Sequence variants of a nanobody directed at the chaperone NapD

The target was NapD, a chaperone from Gammaproteobacteria that binds the signal peptide of the periplasmic nitrate reductase; the sequence used may be one domain of it. The binder was a nanobody of 124 residues, a single antibody domain that meets its target mainly through three loops, CDR1, CDR2 and CDR3. Structures and outcomes alike were computed, and none was measured. Residues in both chains were numbered sequentially along the sequences shown.

Target sequence: MAAPTHISSLLVHVRPELLAAVKANLRQLEGLELHQESPQGKLVVVLETEHERHILARIEQINALPGVLNAALVYHELLEAEGDAE

Starting nanobody sequence: QVQLVESGGGLVQAGGSLRLSCAASRRTSRIFSMAWFRQAPGKEREFVAKINRYGTFATYGDSVKGRFTISRDNAEYLVYLQMDSLKPEDTAVYYCAAATRVTNSIGEPAFKYWGQGTQVTVSS

Predicted complex (target, then binder):
């Protein structure tokens, strides 16, 4: 039985003038997908992690990126391991 | 195994519209983002559009932005591509694809499941 997958959504506020640079840095992170953006510098990103502690580590990593003002968890769900493939 | 089946392809005059559909053969919580790619004869397969698991965010290739709209059914096993203002250069085989992991990548290796493709032909 595989461990459950954590799916988390973060609201990331960025300096609007650095939006393109922040997006480029976010796209290099594994298990992360950009899900929404605005020209005012509000981004929604989704994380896939195998453990709760990895969510906090990713938030810290994102908060440390140049141009990021704040990153906060706004939604979290667990996907149970299932026999999707055989 | 998940099978993806495209439908809705055909012949249309330039400036016209067409709607493609893609259905997954099996319900699974592990289909995350879904995408459309296309391949014209003699060209590499190119990214067209991707939609997130929830149907709330889409990414488009530069050549189709503003003309194509990707959407998905809340049941998450159907995805659509609305193609408006079609041009002859949109002529291609269109493929549906599905990712089983969260990824920001739009490259072909990010997608595990692929359909057989549906032909779209835009006449001048």
């Amino acid at each position: 039985m595989a461990a459950p997958t954590h799916i988390s959504s973060l609201l990331v506020h960025v300096r609007p003038e650095l939006l393109a640079a922040v997006k480029a840095n976010l796209r290099q992170l594994e298990g992360l997908e950009l899900h929404q953006e605005s020209p005012q510098g509000k981004l929604v990103v989704v994380l896939e992690t195998e453990h709760e502690r990895h969510i906090l580590a990713r938030i810290e990593q994102i908060n440390a990126l140049p141009g990021v003002l704040n990153a906060a968890l706004v939604y979290h769900e667990l996907l149970e391991a299932e026999g999707d493939a055989e | 195994q998940v099978q993806l089946v495209e439908s809705g392809g055909g012949l249309v005059q330039a400036g016209g519209s067409l709607r493609l559909s893609c259905a997954a053969s099996r319900r699974t919580s592990r289909i995350f983002s879904m995408a459309w790619f296309r391949q014209a004869p003699g060209k590499e397969r190119e990214f067209v559009a991707k939609i997130n698991r929830y149907g709330t965010f889409a990414t488009y290739g530069d050549s189709v932005k503003g003309r194509f709209t990707i959407s998905r059914d809340n049941a998450e096993y159907l995805v659509y591509l609305q193609m408006d203002s079609l041009k002859p250069e949109d002529t291609a085989v269109y493929y549906c694809a599905a990712a089983t992991r969260v990824t920001n990548s739009i490259g072909e290796p990010a997608f595990k499941y692929w359909g057989q493709g549906t032909q779209v032909t835009v006449s001048s």

The starting design could not be placed on NapD with any confidence, so no contact could be assigned to its side chains at the outset. Its CDR2 carried Lys50, Asn52, Arg53, Tyr54, Thr56 and Phe57, a mixture of basic, polar and aromatic groups. Its CDR1 was rich in arginine, and its CDR3 included Arg101, Val102, Thr103 and Asn104. Each variant below was built on the best design so far, called the template, and was compared with it. A mutation was carried forward only when the variant was predicted to bind better.

The binder was first altered by K50F, at the start of CDR2. Its predicted grip on the target was thereby loosened, and the starting design remained the template. The mutation exchanged a long, positively charged side chain for a flat, hydrophobic one. Neither version gave a dependable placement, so the contacts could not explain the result. The loss of positive charge is one possible reason, since NapD is rich in glutamate.

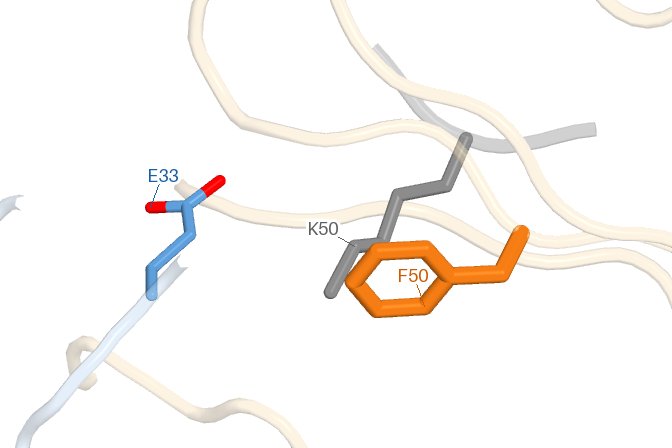
Close-up of K50F, with the old side chain in gray, the new one in orange and the target's Glu33 in blue. Here and below, any dashes link polar atoms that lie close in one sampled model; some don't hold up in repeat predictions, and the text doesn't count them.

When Y54R and F57E were applied together, contact with the target was expected to weaken, and the template was retained. Both mutations lay in CDR2 and both removed an aromatic ring, one in favor of a positive charge and the other of a negative charge. Because the pose was uncertain before and after, no contact accounted for the change. The pair also could not show which of the two mutations mattered more.

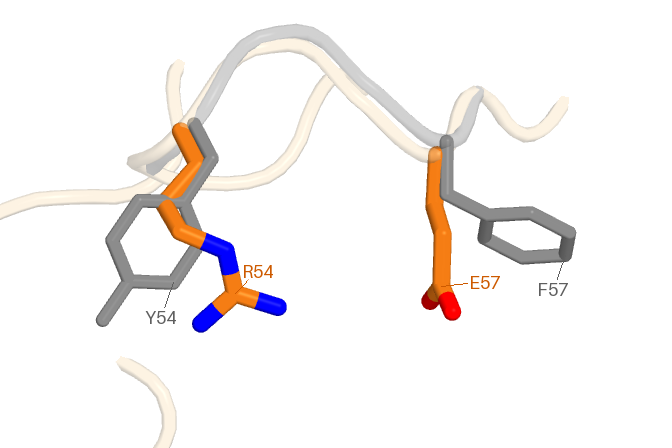
Close-up of Y54R and F57E, with the old binder laid onto the new pose and no target residue close enough to be drawn.

The F57Q variant, set against the template, was predicted to be a weaker binder of the target, and it was not carried forward. Here position 57 was changed alone, from an aromatic ring to an uncharged polar amide. The binder still had no reliable placement, so any explanation is tentative, but the loss of the ring's broad nonpolar surface may have contributed.

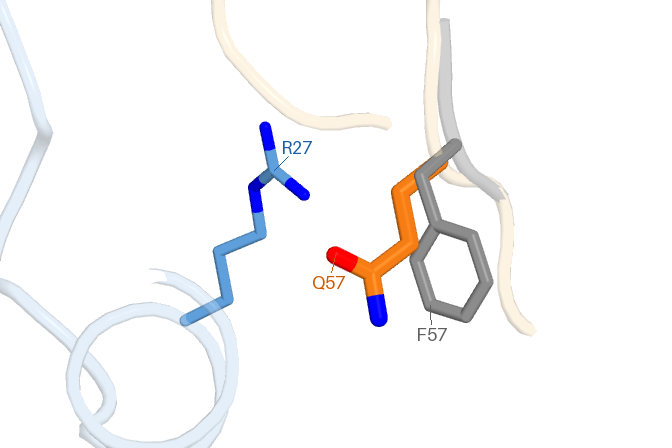
Close-up of F57Q, with the old binder laid onto the new pose and the target's Arg27 drawn.

The binder was next altered by R26K, in CDR1. Its predicted grip on the target was thereby left about as it was, and the template stayed unchanged. Arginine and lysine are both long and positively charged, which may be why the exchange made little difference. No trustworthy contact was available at this position to test that reading.

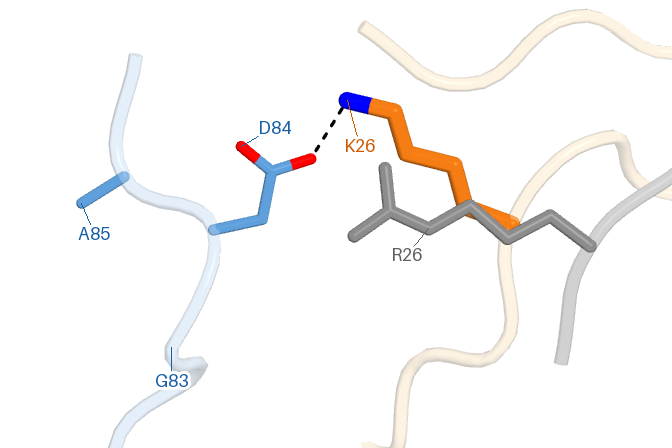
Close-up of R26K, with the target's Gly83, Asp84 and Ala85 drawn.

When F57Y and T103S were applied together, contact with the target was expected to strengthen, and this double variant became the new template. It was also the first design with a pose clear enough to read. In CDR2, Tyr57 lay against Leu34, His35 and Glu37 of NapD and formed a hydrogen bond with Glu37. In CDR3, Ser103 made only light contact with the target's Leu32 and Glu33. Tyrosine keeps the aromatic ring of phenylalanine and adds a polar hydroxyl, which plausibly suited a surface offering both nonpolar and acidic groups. The two mutations were not separated, however, so the predicted gain could not be assigned to either.

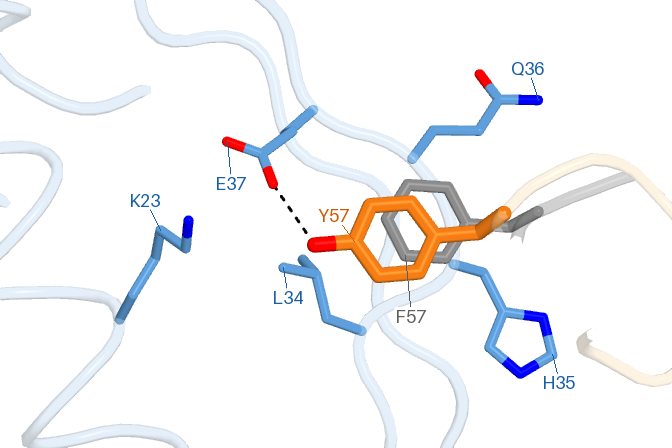
Close-up of F57Y, with the target's Lys23, Leu34, His35, Gln36 and Glu37 drawn.

The variant carrying S103N and N104E, set against the template, was predicted to be a weaker binder of the target, and neither mutation was kept. At position 103 the contact remained slight, still with the target's Leu32 and Glu33. At position 104, Asn had packed against Arg27 and Glu33 of NapD, and its side chain had hydrogen-bonded to the backbones of Leu32 and Leu34. Glu104 added packing on Leu34 but lost the side-chain bond to the Leu32 backbone, while the bond between the two backbones there survived. Elsewhere, the binder's Lys50 lost a salt bridge with Glu33 and its Asn52 lost its contacts with His35, although Thr56 gained contacts with His35. An added negative charge beside the target's Glu33 may have been unfavorable, but the mutations were made together and their effects cannot be divided.

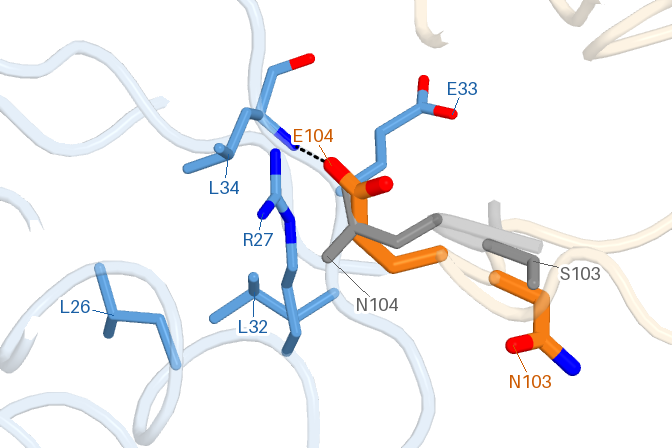
Close-up of S103N and N104E, with the target's Leu26, Arg27, Leu32, Glu33 and Leu34 drawn.

The binder was then altered by N52D, in CDR2. Its predicted grip on the target was thereby loosened, and Asn52 was retained in the template. Asn52 had both packed against the target's His35 and hydrogen-bonded to it; Asp52 kept the hydrogen bond but lost the packing. Arg30 of the binder gained packing on the target's Glu82, evidently without compensating. The two side chains are similar in size, so the likelier cause was the new negative charge, placed near a target surface that already held several glutamates.

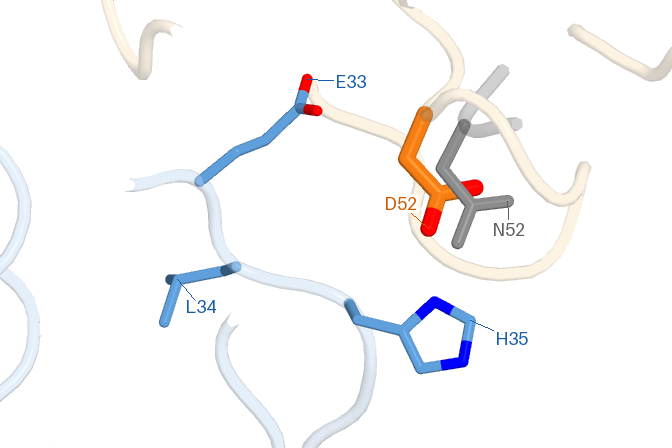
Close-up of N52D, with the target's Glu33, Leu34 and His35 drawn.

When V102I was applied, contact with the target was expected to weaken, and Val102 stayed in the template. This CDR3 residue packed against Gly31, Leu32, Glu33, Val46 and Glu48 of NapD, and its backbone hydrogen-bonded to Glu48. Ile102 showed exactly the same contacts, so they did not explain the result. The slightly larger side chain may have fitted less comfortably, but that remains a guess.

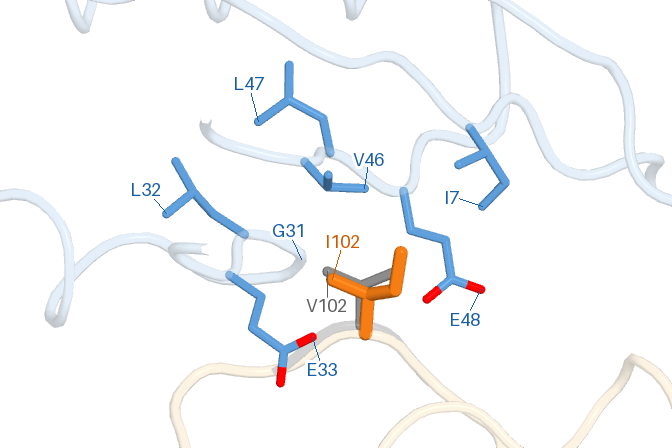
Close-up of V102I, with the target's Ile7, Gly31, Leu32, Glu33, Val46, Leu47 and Glu48 drawn.

The Y57E variant, set against the template, was predicted to be a far weaker binder of the target, and it was rejected. Tyr57 had packed on Leu34, His35 and Glu37 of NapD and hydrogen-bonded to Glu37. With Glu57 the placement as a whole was no longer dependable. The mutation removed the aromatic ring and set an acidic group where the target presented Glu37, so lost packing and repulsion between like charges are both plausible reasons.

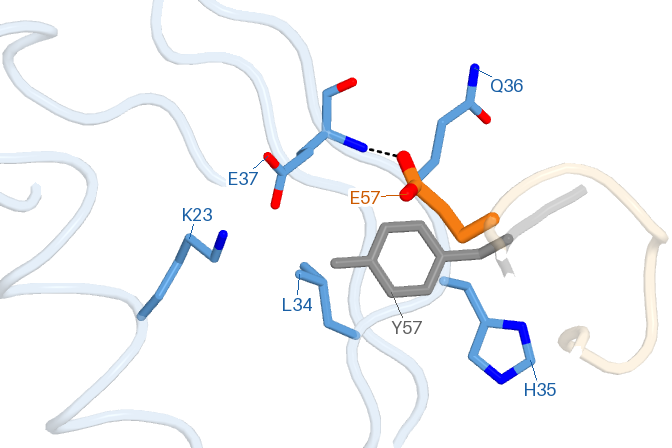
Close-up of Y57E, with the target's Lys23, Leu34, His35, Gln36 and Glu37 drawn.

The binder was altered by S103R, in CDR3. Its predicted grip on the target was thereby greatly loosened, and Ser103 was kept. The small serine had only grazed the target's Leu32 and Glu33, and with arginine the confident pose disappeared. A nearby glutamate might have been expected to welcome a positive charge, so the much greater size of the arginine is the more likely difficulty.

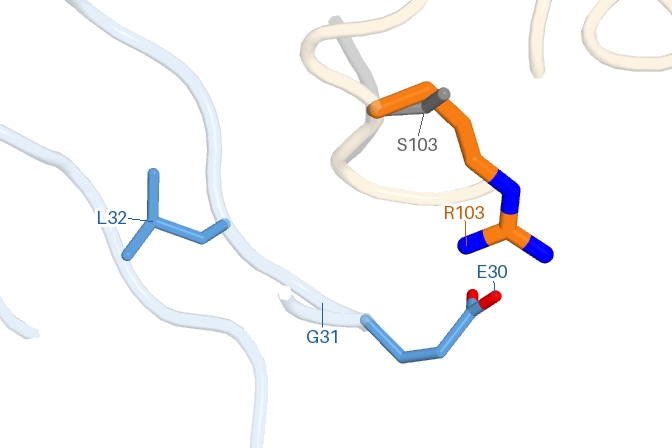
Close-up of S103R, with the target's Glu30, Gly31 and Leu32 drawn.

When K112L was applied, near the end of CDR3, contact with the target was expected to weaken greatly, and the template again stood. Lys112 had no steady contact with NapD, yet its replacement by a hydrophobic leucine left the binder without a credible placement. The contacts did not explain so large an effect.

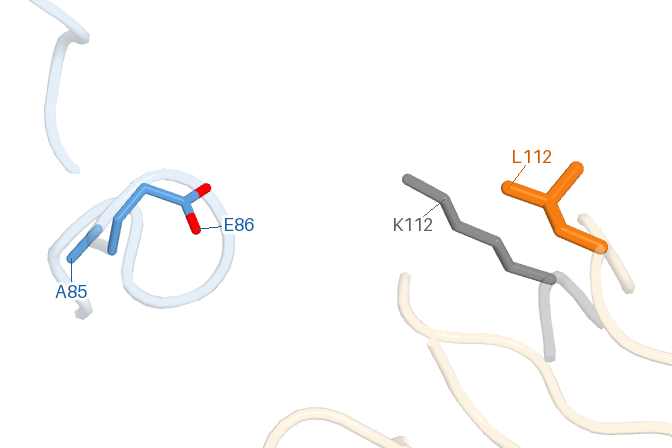
Close-up of K112L, with the target's Ala85 and Glu86 drawn.

The R53T variant, set against the template, was predicted to be a stronger binder of the target, and it became the new template. In CDR2, Arg53 had formed a salt bridge with the target's Glu77. Thr53 gave that up and hydrogen-bonded to Glu33 instead, through both its backbone and its side chain. Around it, the binder's Arg30 gained a backbone hydrogen bond to Glu82, the Asn52 side chain bonded to the backbone of Leu34, and Tyr54 packed on Val46. In exchange, Arg30 lost a hydrogen bond to Thr5, and Phe32 lost its packing on Ile7 and Leu79. The shorter polar side chain may have allowed a closer approach to Glu33.

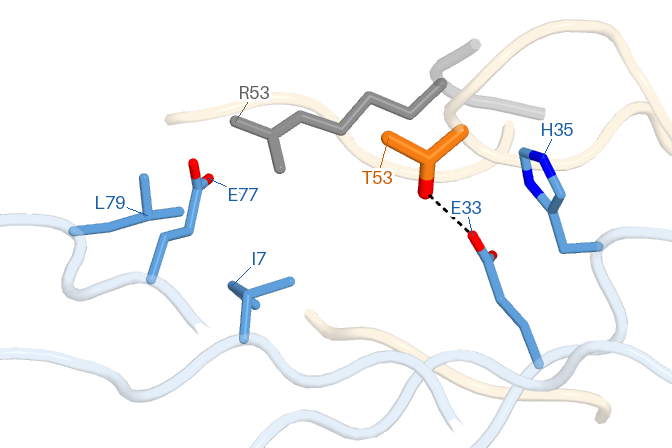
Close-up of R53T, with the target's Ile7, Glu33, His35, Glu77 and Leu79 drawn.

The binder was altered by N104S, in CDR3. Its predicted grip on the target was thereby tightened, and the mutation was carried into the template. Asn104 had packed on Arg27 and Glu33 of NapD, with backbone hydrogen bonds to Arg27 and to the backbone of Leu32. Ser104 kept the packing on Arg27 and the bond between backbones at Leu32, and its side chain added a hydrogen bond to the Leu32 backbone. It lost the packing on Glu33 and the backbone bond to Arg27. A small hydroxyl group may simply have fitted this place better than the bulkier amide.

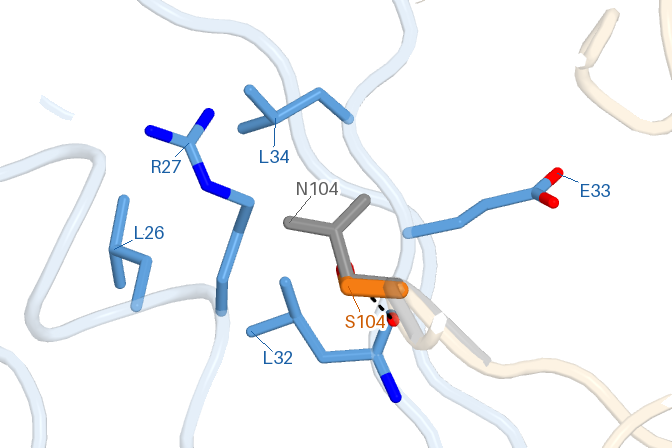
Close-up of N104S, with the target's Leu26, Arg27, Leu32, Glu33 and Leu34 drawn.

When R30D was applied, in CDR1, contact with the target was expected to weaken greatly, and Arg30 was retained. Arg30 had packed on the target's Leu79, hydrogen-bonded through its side chain to the backbone of Glu80, and bonded through its own backbone to Glu82. Asp30 held no steady contact, and the binder's Tyr57 also lost a hydrogen bond to Lys23. Reversing the charge beside Glu80 and Glu82 probably replaced attraction with repulsion.

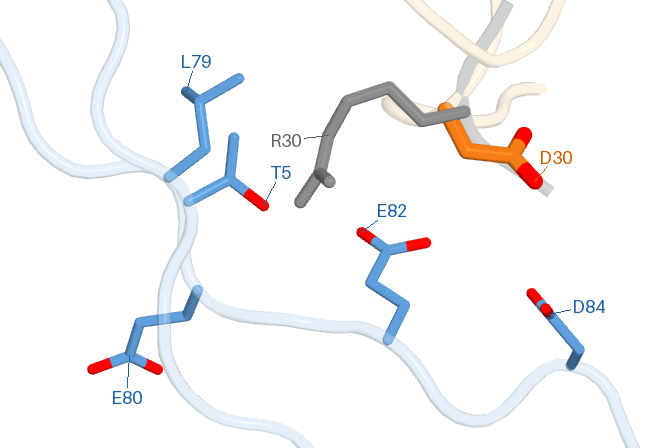
Close-up of R30D, with the target's Thr5, Leu79, Glu80, Glu82 and Asp84 drawn.

The variant carrying N52F and S103G, set against the template, was predicted to be a far weaker binder of the target, and both mutations were discarded. Asn52 had hydrogen-bonded through its side chain to the backbone of the target's Leu34, while Ser103 had touched Leu32 and Glu33 only lightly. Afterwards no reliable pose remained. Phenylalanine cannot make the side-chain hydrogen bond of asparagine, which may have contributed, but the share of each mutation is unknown.

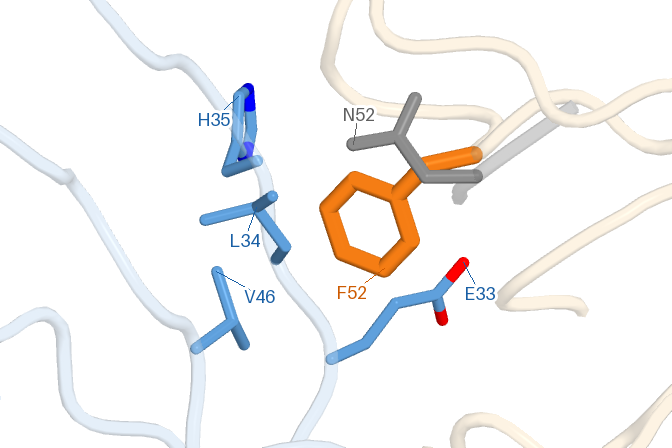
Close-up of N52F, with the target's Glu33, Leu34, His35 and Val46 drawn.

The binder was altered by S29R, in CDR1. Its predicted grip on the target was thereby kept about as it was, and the template was not replaced. Ser29 had brushed against the target's Glu82, whereas Arg29 formed a salt bridge with Glu77 and packed on Leu79. The binder's Thr28 gained a hydrogen bond to Glu82, and Arg30 gained bonds to Thr5 and to the backbone of Leu79 but lost its backbone bond to Glu82. The new contacts may have been offset by this rearrangement.

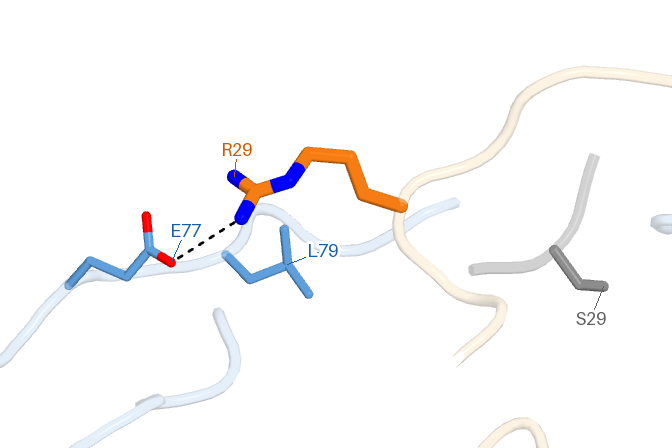
Close-up of S29R, with the old binder laid onto the new pose and the target's Glu77 and Leu79 drawn.

The best design overall was therefore the template carrying F57Y, T103S, R53T and N104S. It was predicted to bind far more strongly than the starting nanobody, and its modelled interface was moderately confident.

Final nanobody sequence: QVQLVESGGGLVQAGGSLRLSCAASRRTSRIFSMAWFRQAPGKEREFVAKINTYGTYATYGDSVKGRFTISRDNAEYLVYLQMDSLKPEDTAVYYCAAATRVSSSIGEPAFKYWGQGTQVTVSS

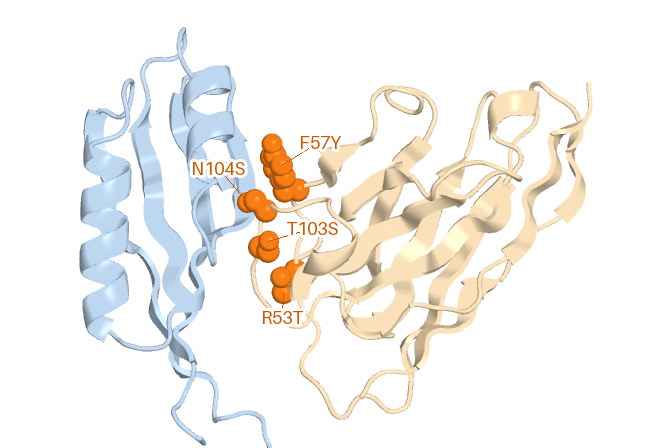
The whole final complex, with the target in pale blue, the binder in pale orange and the side chains that differ from the start shown as orange spheres.

Taken together, the predictions favored a binder that met the glutamate-rich face of NapD with basic, polar and aromatic groups. In CDR1, Arg30 served the region of Leu79, Glu80 and Glu82, and an acidic residue there was strongly disfavored. Positions 26 and 29 appeared tolerant of the changes tried. In CDR2, position 57 called for tyrosine, which packed on Leu34, His35 and Glu37 and hydrogen-bonded to Lys23 and Glu37; glutamine was less favorable than phenylalanine, and glutamate was poor. The advantage of tyrosine over phenylalanine was seen only alongside T103S, so it remains likely and not isolated. Threonine was preferred to arginine at position 53, where it bonded to Glu33, and asparagine to aspartate at position 52. Thr56 bonded to His35 and Tyr54 packed on His35 and Val46, though neither was tested alone. Lysine was preferred to phenylalanine at position 50.

In CDR3, Val102 filled a place that did not reward added bulk, and serine at position 104 was favored over asparagine. Position 103 was best kept small, since arginine was strongly disfavored, although the evidence on asparagine and glycine came only from paired mutations. Arg101, never varied, formed a salt bridge with Glu48 and would be sensible to keep, as would Lys112, despite its lack of steady contact. Above all, the predictions advised against adding acidic side chains to the surface facing these glutamates, and against oversized ones where the fit was already close.